# Mutating a minibinder against a HIRAN domain-containing protein

The target was a HIRAN domain-containing protein from Bacteroidota, possibly a single domain of it: MSEFSKIYLAWRKGSGSRRHIVGLLEKDNDNNVTFQYLPEAKTLRKTQGFIPYFEFQDLDKVYHVNVLSIFSHRLIKTDRPDVQNFLDFWEVNADKADDKFYLLGKTQGLTATDNFEFLAEYHTTTDLHFLTDISGLSYAHIPRNFVKNGDLLQYSLEKDNEHDKEAVMVTFNGTKLGYIKRIHCRVFQETPHLLLSVKAIEQNGVIRKIFVKVSN

The starting minibinder had 66 residues: NDDDDDDDDDLSFSIMMLATFALRALRDGDPDSTFTADVKDADGDSGTDRTFSVVDLLLMLMRSEQ

A model of the two together, with the target as the first chain:
């Protein structure tokens, strides 16, 4: 069974800006993939300069044609010498490496040229494993080297959070680091005792980004 | 003694992945960012972290594209 059938398209105006969910990709039982913008995209176009994806200019249309072929341009080319290391970093199962929808959700479709993220809505499966990163680190001011690769992080469900009942707070040694991305929180509600391990770190005087493997 | 450097090119990290974040850091005015990735040894399970600067990753990306 697939780990997910929905990928949300997220956008930020710039570094440090909040994440907005602007679109949705859905895969049906016949392996057809559609794309559509969500209502916030229109608001963000007017208020924050959101520019629609070049090939998908109509904010009201449900796109049925060429969705994966267009978005797959964000994916690593299979003839690169580091392709296997790239897939290993993103926790991609080798048996599914030819599945463009799966790859897009697993790798989040990141490129250097824009601020889009493709966030899979994971469901609990046997041998669940995926990569995410901690939201809200810019507010935590975590000093360099506070965490290292391989460290096991802790988390707690903030069921009393007045703004998000599904919020998952991440801590290490009693220090709050931030939160799990909202779209990735579903499995934390479904699955007890997920493991969170640090896989890579970006830092600049303080820790800027922590990549975390989530597994059951 | 100069030929041994090629052995480090097949480490347990992706130059393309880290370079994407390095390019984003440069775009955002943070050229001093560093990136730490796990480097596998000969056994494949004894990780040793390796730290790369933005410049290191961009130079490695340019070389890997040739």
């Amino acid at each position: 069974m697939s780990e997910f059938s929905k990928i949300y398209l997220a956008w930020r105006k710039g570094s440090g800006s909040r994440r907005h969910i602007v679109g949705l990709l859905e895969k049906d039982n016949d392996n057809n993939v559609t794309f559509q913008y969500l209502p916030e995209a229109k608001t963000l176009r007017k208020t924050q300069g959101f520019i629609p994806y070049f090939e998908f200019q109509d904010l009201d249309k449900v796109y049925h044609v060429n969705v994966l072929s267009i978005f797959s341009h964000r994916l690593i080319k299979t003839d690169r010498p580091d392709v296997q290391n790239f897939l290993d970093f993103w926790e991609v199962n080798a048996d599914k490496a030819d599945d463009k929808f799966y790859l897009l959700g697993k790798t989040q479709g990141l490129t250097a040229t824009d601020n889009f993220e493709f966030l899979a809505e994971y469901h609990t499966t046997t041998d669940l494993h995926f990569l995410t990163d901690i939201s809200g680190l810019s507010y935590a001011h975590i000093p360099r080297n506070f965490v290292k690769n391989g460290d096991l992080l802790q988390y707690s469900l903030e069921k009393d959070n007045e703004h998000d009942k599904e919020a998952v707070m991440v801590t290490f040694n009693g220090t709050k680091l931030g939160y799990i991305k909202r779209i990735h929180c579903r499995v934390f509600q479904e699955t007890p005792h997920l493991l969170l391990s640090v896989k890579a770190i970006e830092q600049n005087g303080v820790i800027r980004k922590i990549f975390v493997k989530v597994s059951n | 003694n100069d030929d041994d450097d090629d052995d480090d090119d097949d480490l347990s990290f992706s130059i393309m992945m880290l370079a994407t974040f390095a390019l984003r850091a440069l775009r955002d005015g943070d050229p001093d960012s560093t990136f730490t990735a796990d480097v596998k040894d000969a056994d494949g399970d004894s990780g040793t972290d390796r730290t790369f600067s933005v410049v290191d990753l961009l130079l490695m990306l340019m070389r890997s594209e040739q």

All structures and binding outcomes here are computed predictions, with no experimental measurements behind them.

1. In the R24K+T34H candidate, the predicted bond with the target was about as strong as in the starting design, which was retained. Binder R24 had hydrogen-bonded to the backbone of target T111 and D114, while binder T34 had paired backbone to backbone with target Q203. The candidate could not be placed confidently on the target, so the fate of those bonds was unknown.

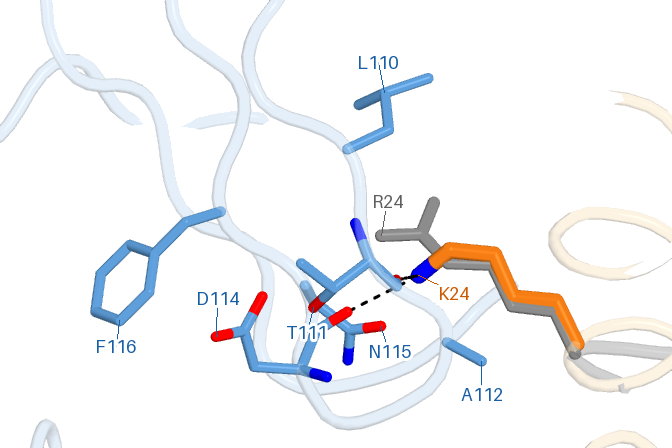
R24K near target T111, A112 and D114, with the old side chain in gray, the new one in orange and target residues in blue. Only one of the repeated predictions is pictured each time, with dashes for its possible hydrogen bonds; only those that persist from model to model count as bonds in the text.

2. All told, the M17P candidate was predicted to bind more strongly, and it became the best design so far. Proline, near the start of the binder's second helix, lay against target F86, F89 and W90, as methionine had. Its rigid ring may have covered this aromatic patch with less loss of flexibility, outweighing the loss of backbone hydrogen bonds from binder I15 and M16 to target D82.

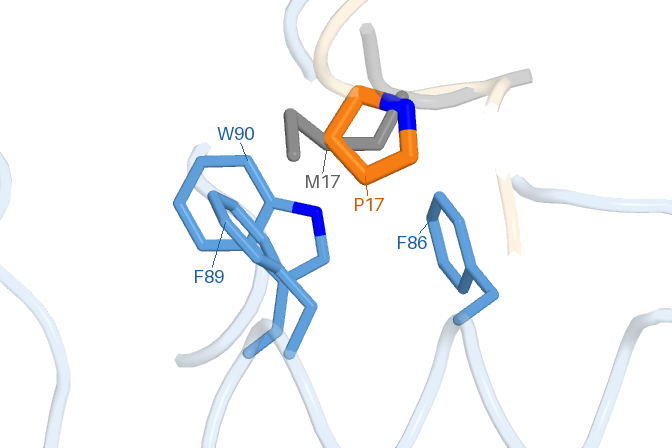
M17P beside target F86, F89 and W90.

3. The modelled complex between the target and the L23P candidate was less tight than with the best design so far, and the mutation was dropped. Binder L23 had rested on target A112, and no reliable arrangement emerged for the mutant. Proline lacks a backbone amide hydrogen, so this far into the second helix it probably disrupted the fold.

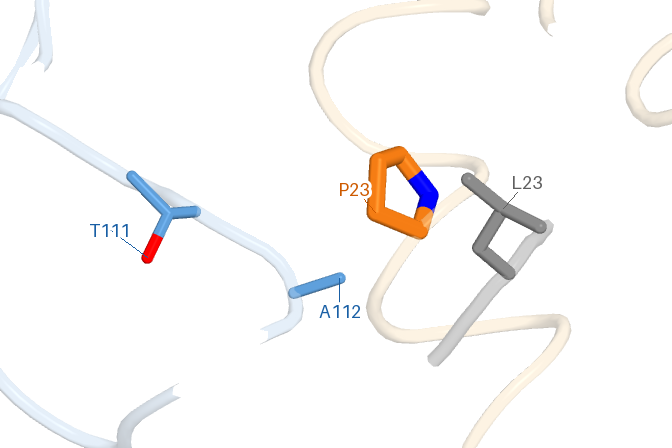
L23P beside target T111 and A112.

4. With M16F+F35Y+A37E, affinity was expected to decrease, and none of the mutations was kept. Binder M16 had contacted target R80 and F86. On the binder's first strand, F35 had leaned on target E202, and A37 had grazed target N149, K199 and A200. The new complex was too uncertain to interpret, and no single mutation could be blamed.

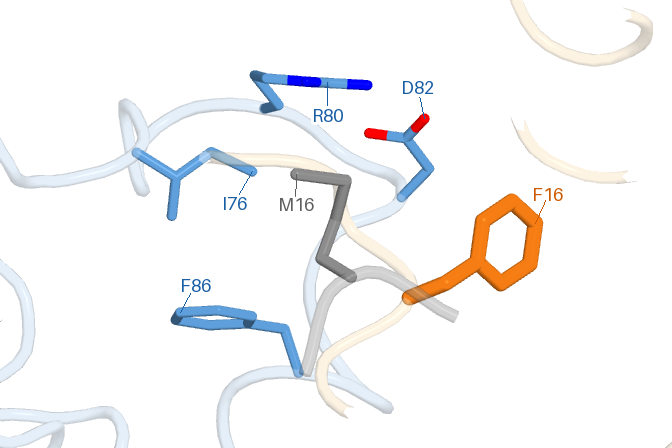
M16F among target I76, R80, D82 and F86.

5. In the D30Y candidate, the computed bond with the target was stronger than in the best design so far, and the mutation was carried forward. This binder loop position exchanged a salt bridge with target R208 for packing against the same residue, while binder P17 lost contact with target W90. An aromatic ring can lie along arginine's flat guanidinium group, which may have been worth more than the charge pair.

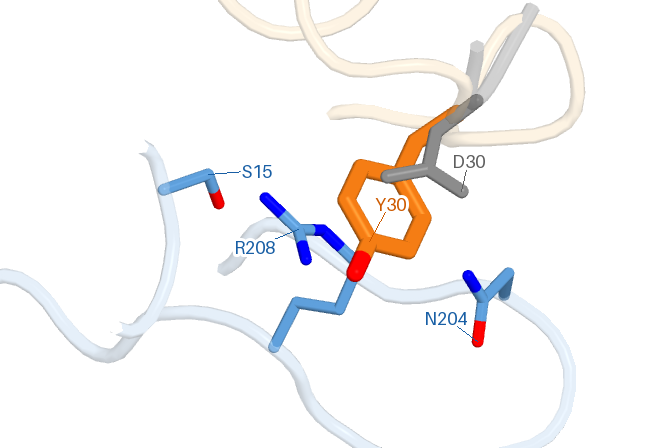
D30Y near target S15, N204 and R208.

6. Overall, the D5E candidate was predicted to bind much like the best design so far, and it was set aside. Position 5, in the binder's first helix, made no lasting target contact with either residue. Lengthening the side chain while keeping its charge presumably mattered little there.

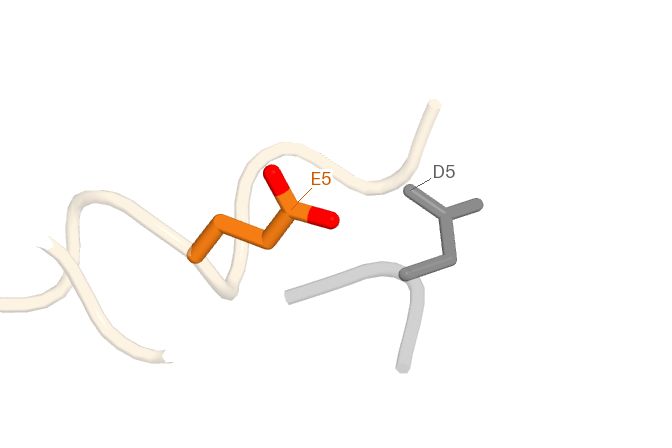
D5E, with the old binder laid onto the new pose and no target residue close enough to draw.

7. The complex with the Y30L candidate was predicted to hold less tightly than that of the best design so far, so tyrosine stayed. Where the binder's ring had rested against target R208, leucine only brushed target N204 and R208. Hydrophobicity alone seemed insufficient, perhaps because a short, branched side chain offered arginine no broad face.

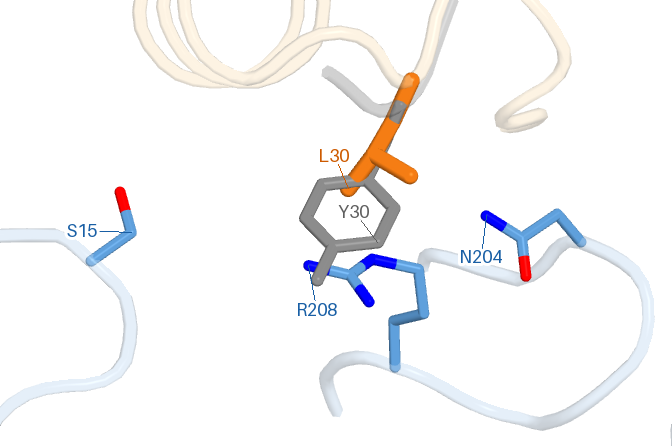
Y30L near target S15, N204 and R208.

8. With E65R, affinity was expected to stay put, and glutamate was retained. Reversing this charge in the binder's third helix removed a salt bridge with target R80. Elsewhere, binder M16 gained contact with target I76, and binder S14 lost its hold on target D82. The salt bridge apparently contributed little, or its loss was offset.

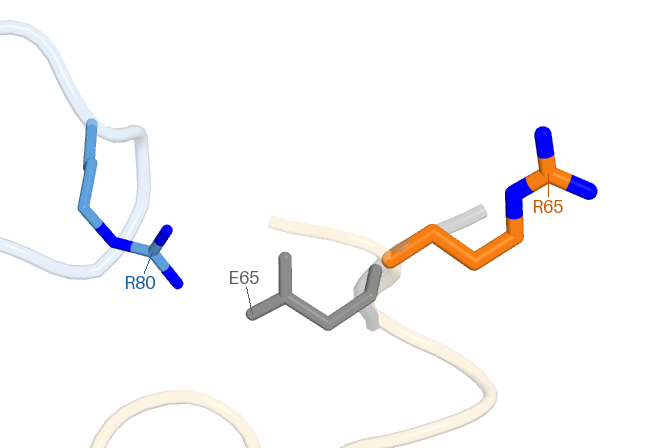
E65R shown with target R80.

9. In the F13L+S14P+F35W candidate, modelled binding was stronger than in the best design so far, and all three mutations were adopted. In the binder's loop before the second helix, L13 formed a backbone hydrogen bond to target N85, while P14 gave up serine's hydrogen bond to target D82 and settled against target N85 and F89. Binder W35 still lay on target E202. Binder L11 gained contacts with target P81 and N85, and binder I15 regained its bond to target D82, although binder F21 left target K209. A better-seated loop was a plausible cause, but no mutation was tested alone.

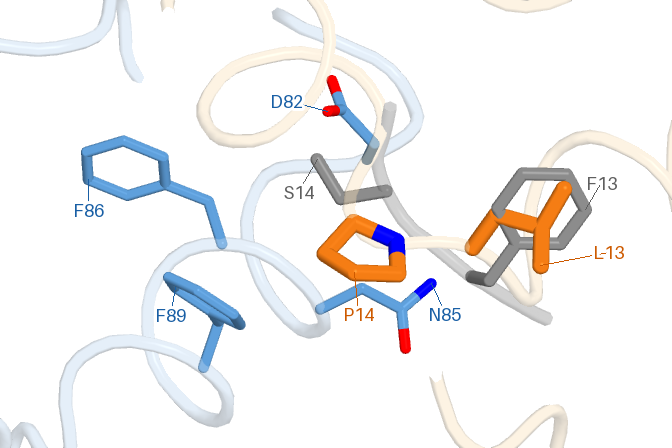
S14P and F13L near target D82, N85, F86 and F89.

10. On balance, the M16A candidate was predicted to bind more weakly, so methionine stayed. Alanine preserved the backbone hydrogen bond to target D82 and the contact with target F86, but no longer reached target I76 or R80. Binder I15 also lost packing against target D82. Methionine's length probably let it span this part of the surface.

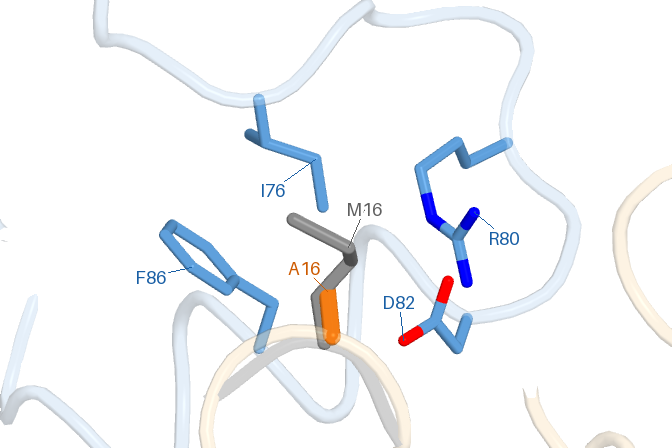
M16A among target I76, R80, D82 and F86.

11. The T20V candidate formed a looser predicted complex than the best design so far and was discarded. Both side chains, in the binder's second helix, sat against target L110 and T111, although binder S12 lost a backbone hydrogen bond to target N85. Valine replaces threonine's hydroxyl with a methyl, but the local contacts did not explain why that mattered.

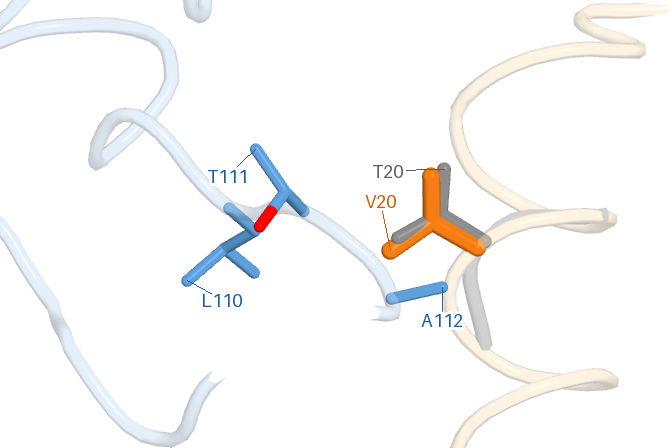
T20V beside target L110, T111 and A112.

12. With L23M+R24Q+Y30E, expected affinity was about the same, and the set was not adopted. Binder M23 still touched target A112. Binder Q24 kept the hydrogen bond to the backbone of target T111 but lost arginine's links to target D114. Binder E30 hydrogen-bonded to target N204 and both packed and formed a salt bridge with target R208. Gains and losses may have cancelled, or each change may have been nearly neutral.

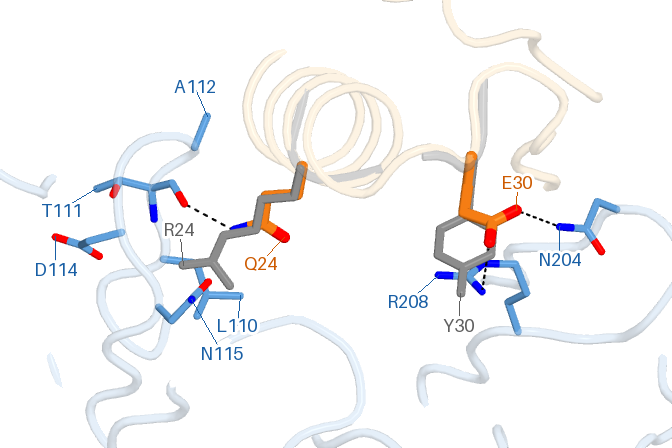
R24Q and Y30E with target T111, A112, D114, N204 and R208.

13. In the Y30F candidate, predicted binding was about as strong as in the best design so far, which kept its tyrosine. Phenylalanine lay against target R208 just as tyrosine had. Together with the leucine result, this suggested that tyrosine contributed through its ring and that its hydroxyl was dispensable.

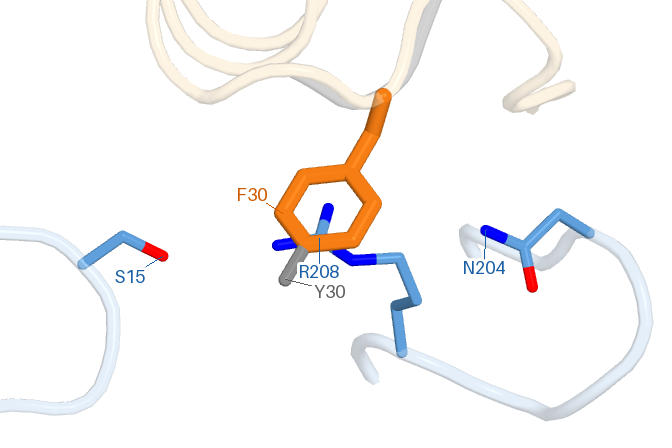
Y30F near target S15, N204 and R208.

14. All told, the R24E candidate was predicted to bind far more weakly and was rejected. Glutamate still touched target A112 and found a salt bridge with target K209. However, it lost the hydrogen bonds to the backbone of target T111 and D114, along with the salt bridge to the latter. A carboxylate cannot donate hydrogen bonds to backbone carbonyls, and it was probably also repelled by target D114.

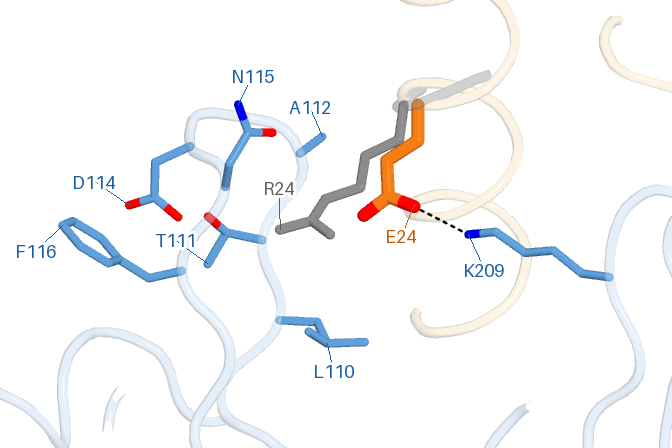
R24E among target T111, A112, D114 and K209.

15. The modelled complex with the R24Q candidate was about as tight as that of the best design so far, and arginine stayed. Glutamine lost the links to target D114 but kept the contact with target A112 and the hydrogen bond to the backbone of target T111. Since glutamine resembles glutamate in size, the contrast suggested that a neutral donor sufficed where a negative charge was costly.

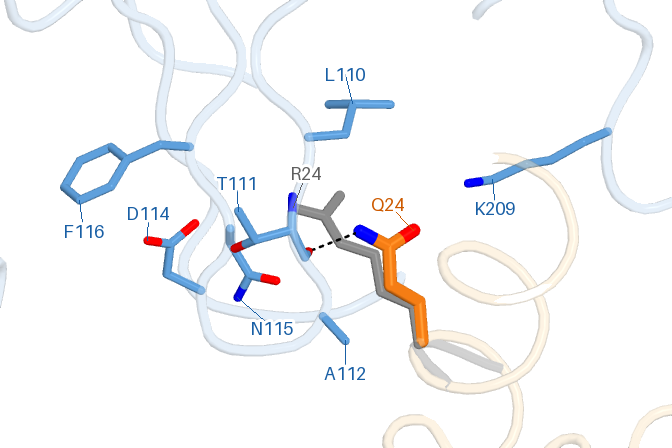
R24Q among target T111, A112, D114 and K209.

16. With L18A+D28E, affinity was expected to fall sharply, and both mutations in the second helix were dropped. Binder A18 lost leucine's light contact with target F89, while binder E28 stayed against target S15 and added a salt bridge with target R208. Binder W35 shifted from target E202 to target F89 and A200, and binder L11 left target P81. These distant changes hinted at a wider rearrangement, which either mutation could have caused.

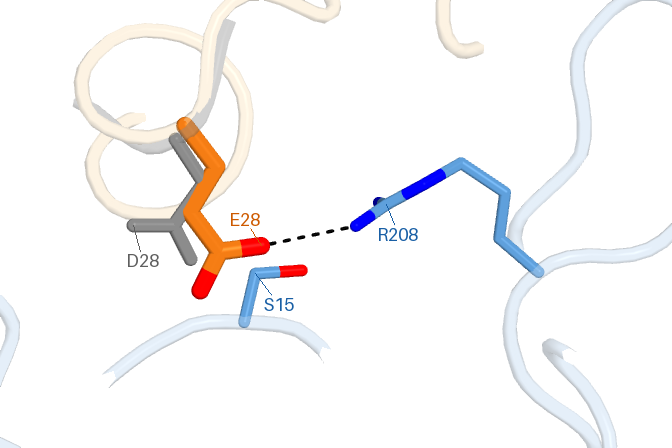
D28E near target S15 and R208.

17. In the D32G+W35F candidate, the computed bond with the target was stronger than in the best design so far, and both mutations were kept. Binder G32, like aspartate, only skimmed target Q203 and N204, and the restored binder F35 lay on target E202. Binder Y30 gained packing, and binder S33 a hydrogen bond, with target N204. Meanwhile, binder R24 lost its salt bridge to target D114, and binder T34 its side-chain bond to target Q203. Glycine may have let the loop settle closer, but its effect was not isolated.

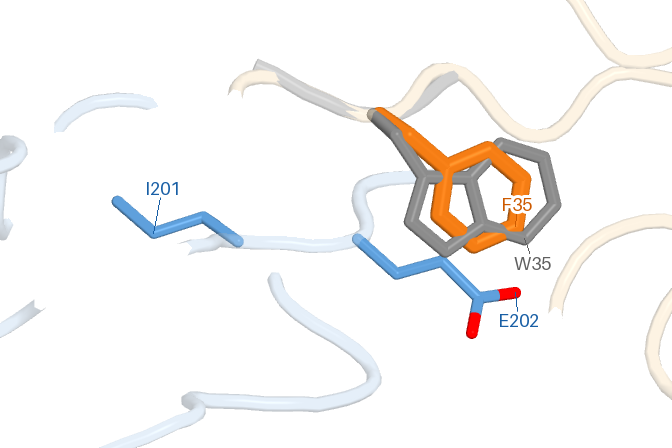
W35F beside target I201 and E202.

18. Overall, the A37V candidate was predicted to bind more strongly, and the mutation was adopted. On the binder's first strand, valine made only glancing contact with target N149, K199 and A200, as alanine had, so the contacts did not explain the gain. Valine favors strand conformations and may have steadied this segment.

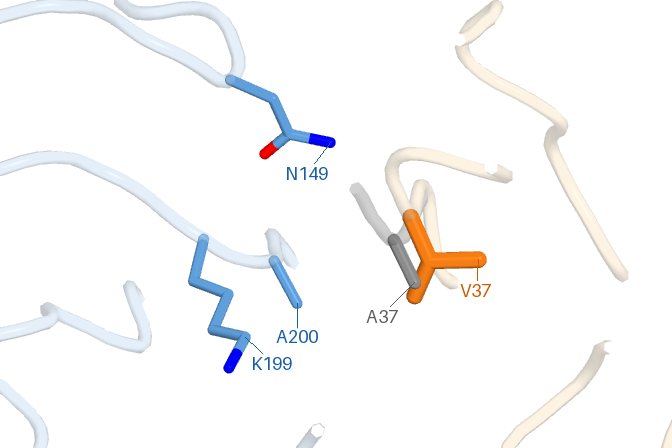
A37V near target N149, K199 and A200.

The best design overall carried F13L+S14P+M17P+D30Y+D32G+A37V, had a confidently modelled interface, and was predicted to bind far more strongly than the starting design.

Its sequence was: NDDDDDDDDDLSLPIMPLATFALRALRDGYPGSTFTVDVKDADGDSGTDRTFSVVDLLLMLMRSEQ

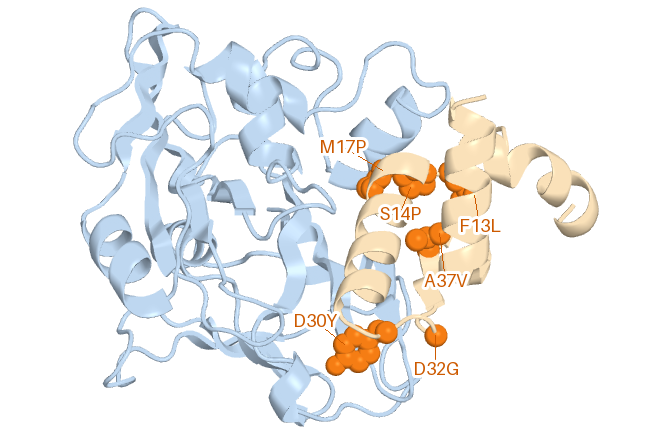
The whole final complex, with the target in pale blue, the binder in pale orange and side chains that differ from the start as orange spheres.

The predictions favored a binder that covered the target's aromatic patch of F86, F89 and W90 with nonpolar side chains, here binder P14, M16, P17 and F21. Backbone hydrogen bonds to target D82 and N85 bordered that patch. Binder position 16 did better with methionine's reach than with alanine, and position 20 with threonine than with valine. Proline suited position 17, near the start of the helix, but was disfavored deeper in, at position 23.

Facing the target loop from T111 to N115, binder R24 and R27 supplied hydrogen bonds. The predictions favored a donor at binder position 24, with glutamine matching arginine, and strongly disfavored glutamate. Against target R208, they favored an aromatic ring at binder position 30 over aspartate or leucine, although glutamate was tolerated alongside other mutations.

Along the target's strand, binder T34 and T36 paired with the backbone of target Q203 and I201. Nearby, the predictions favored valine at binder position 37, and binder G32 together with F35. New salt bridges were a poor guide, since they appeared in both of the largest predicted losses. The favored designs instead preserved close packing and hydrogen bonds to the target's backbone.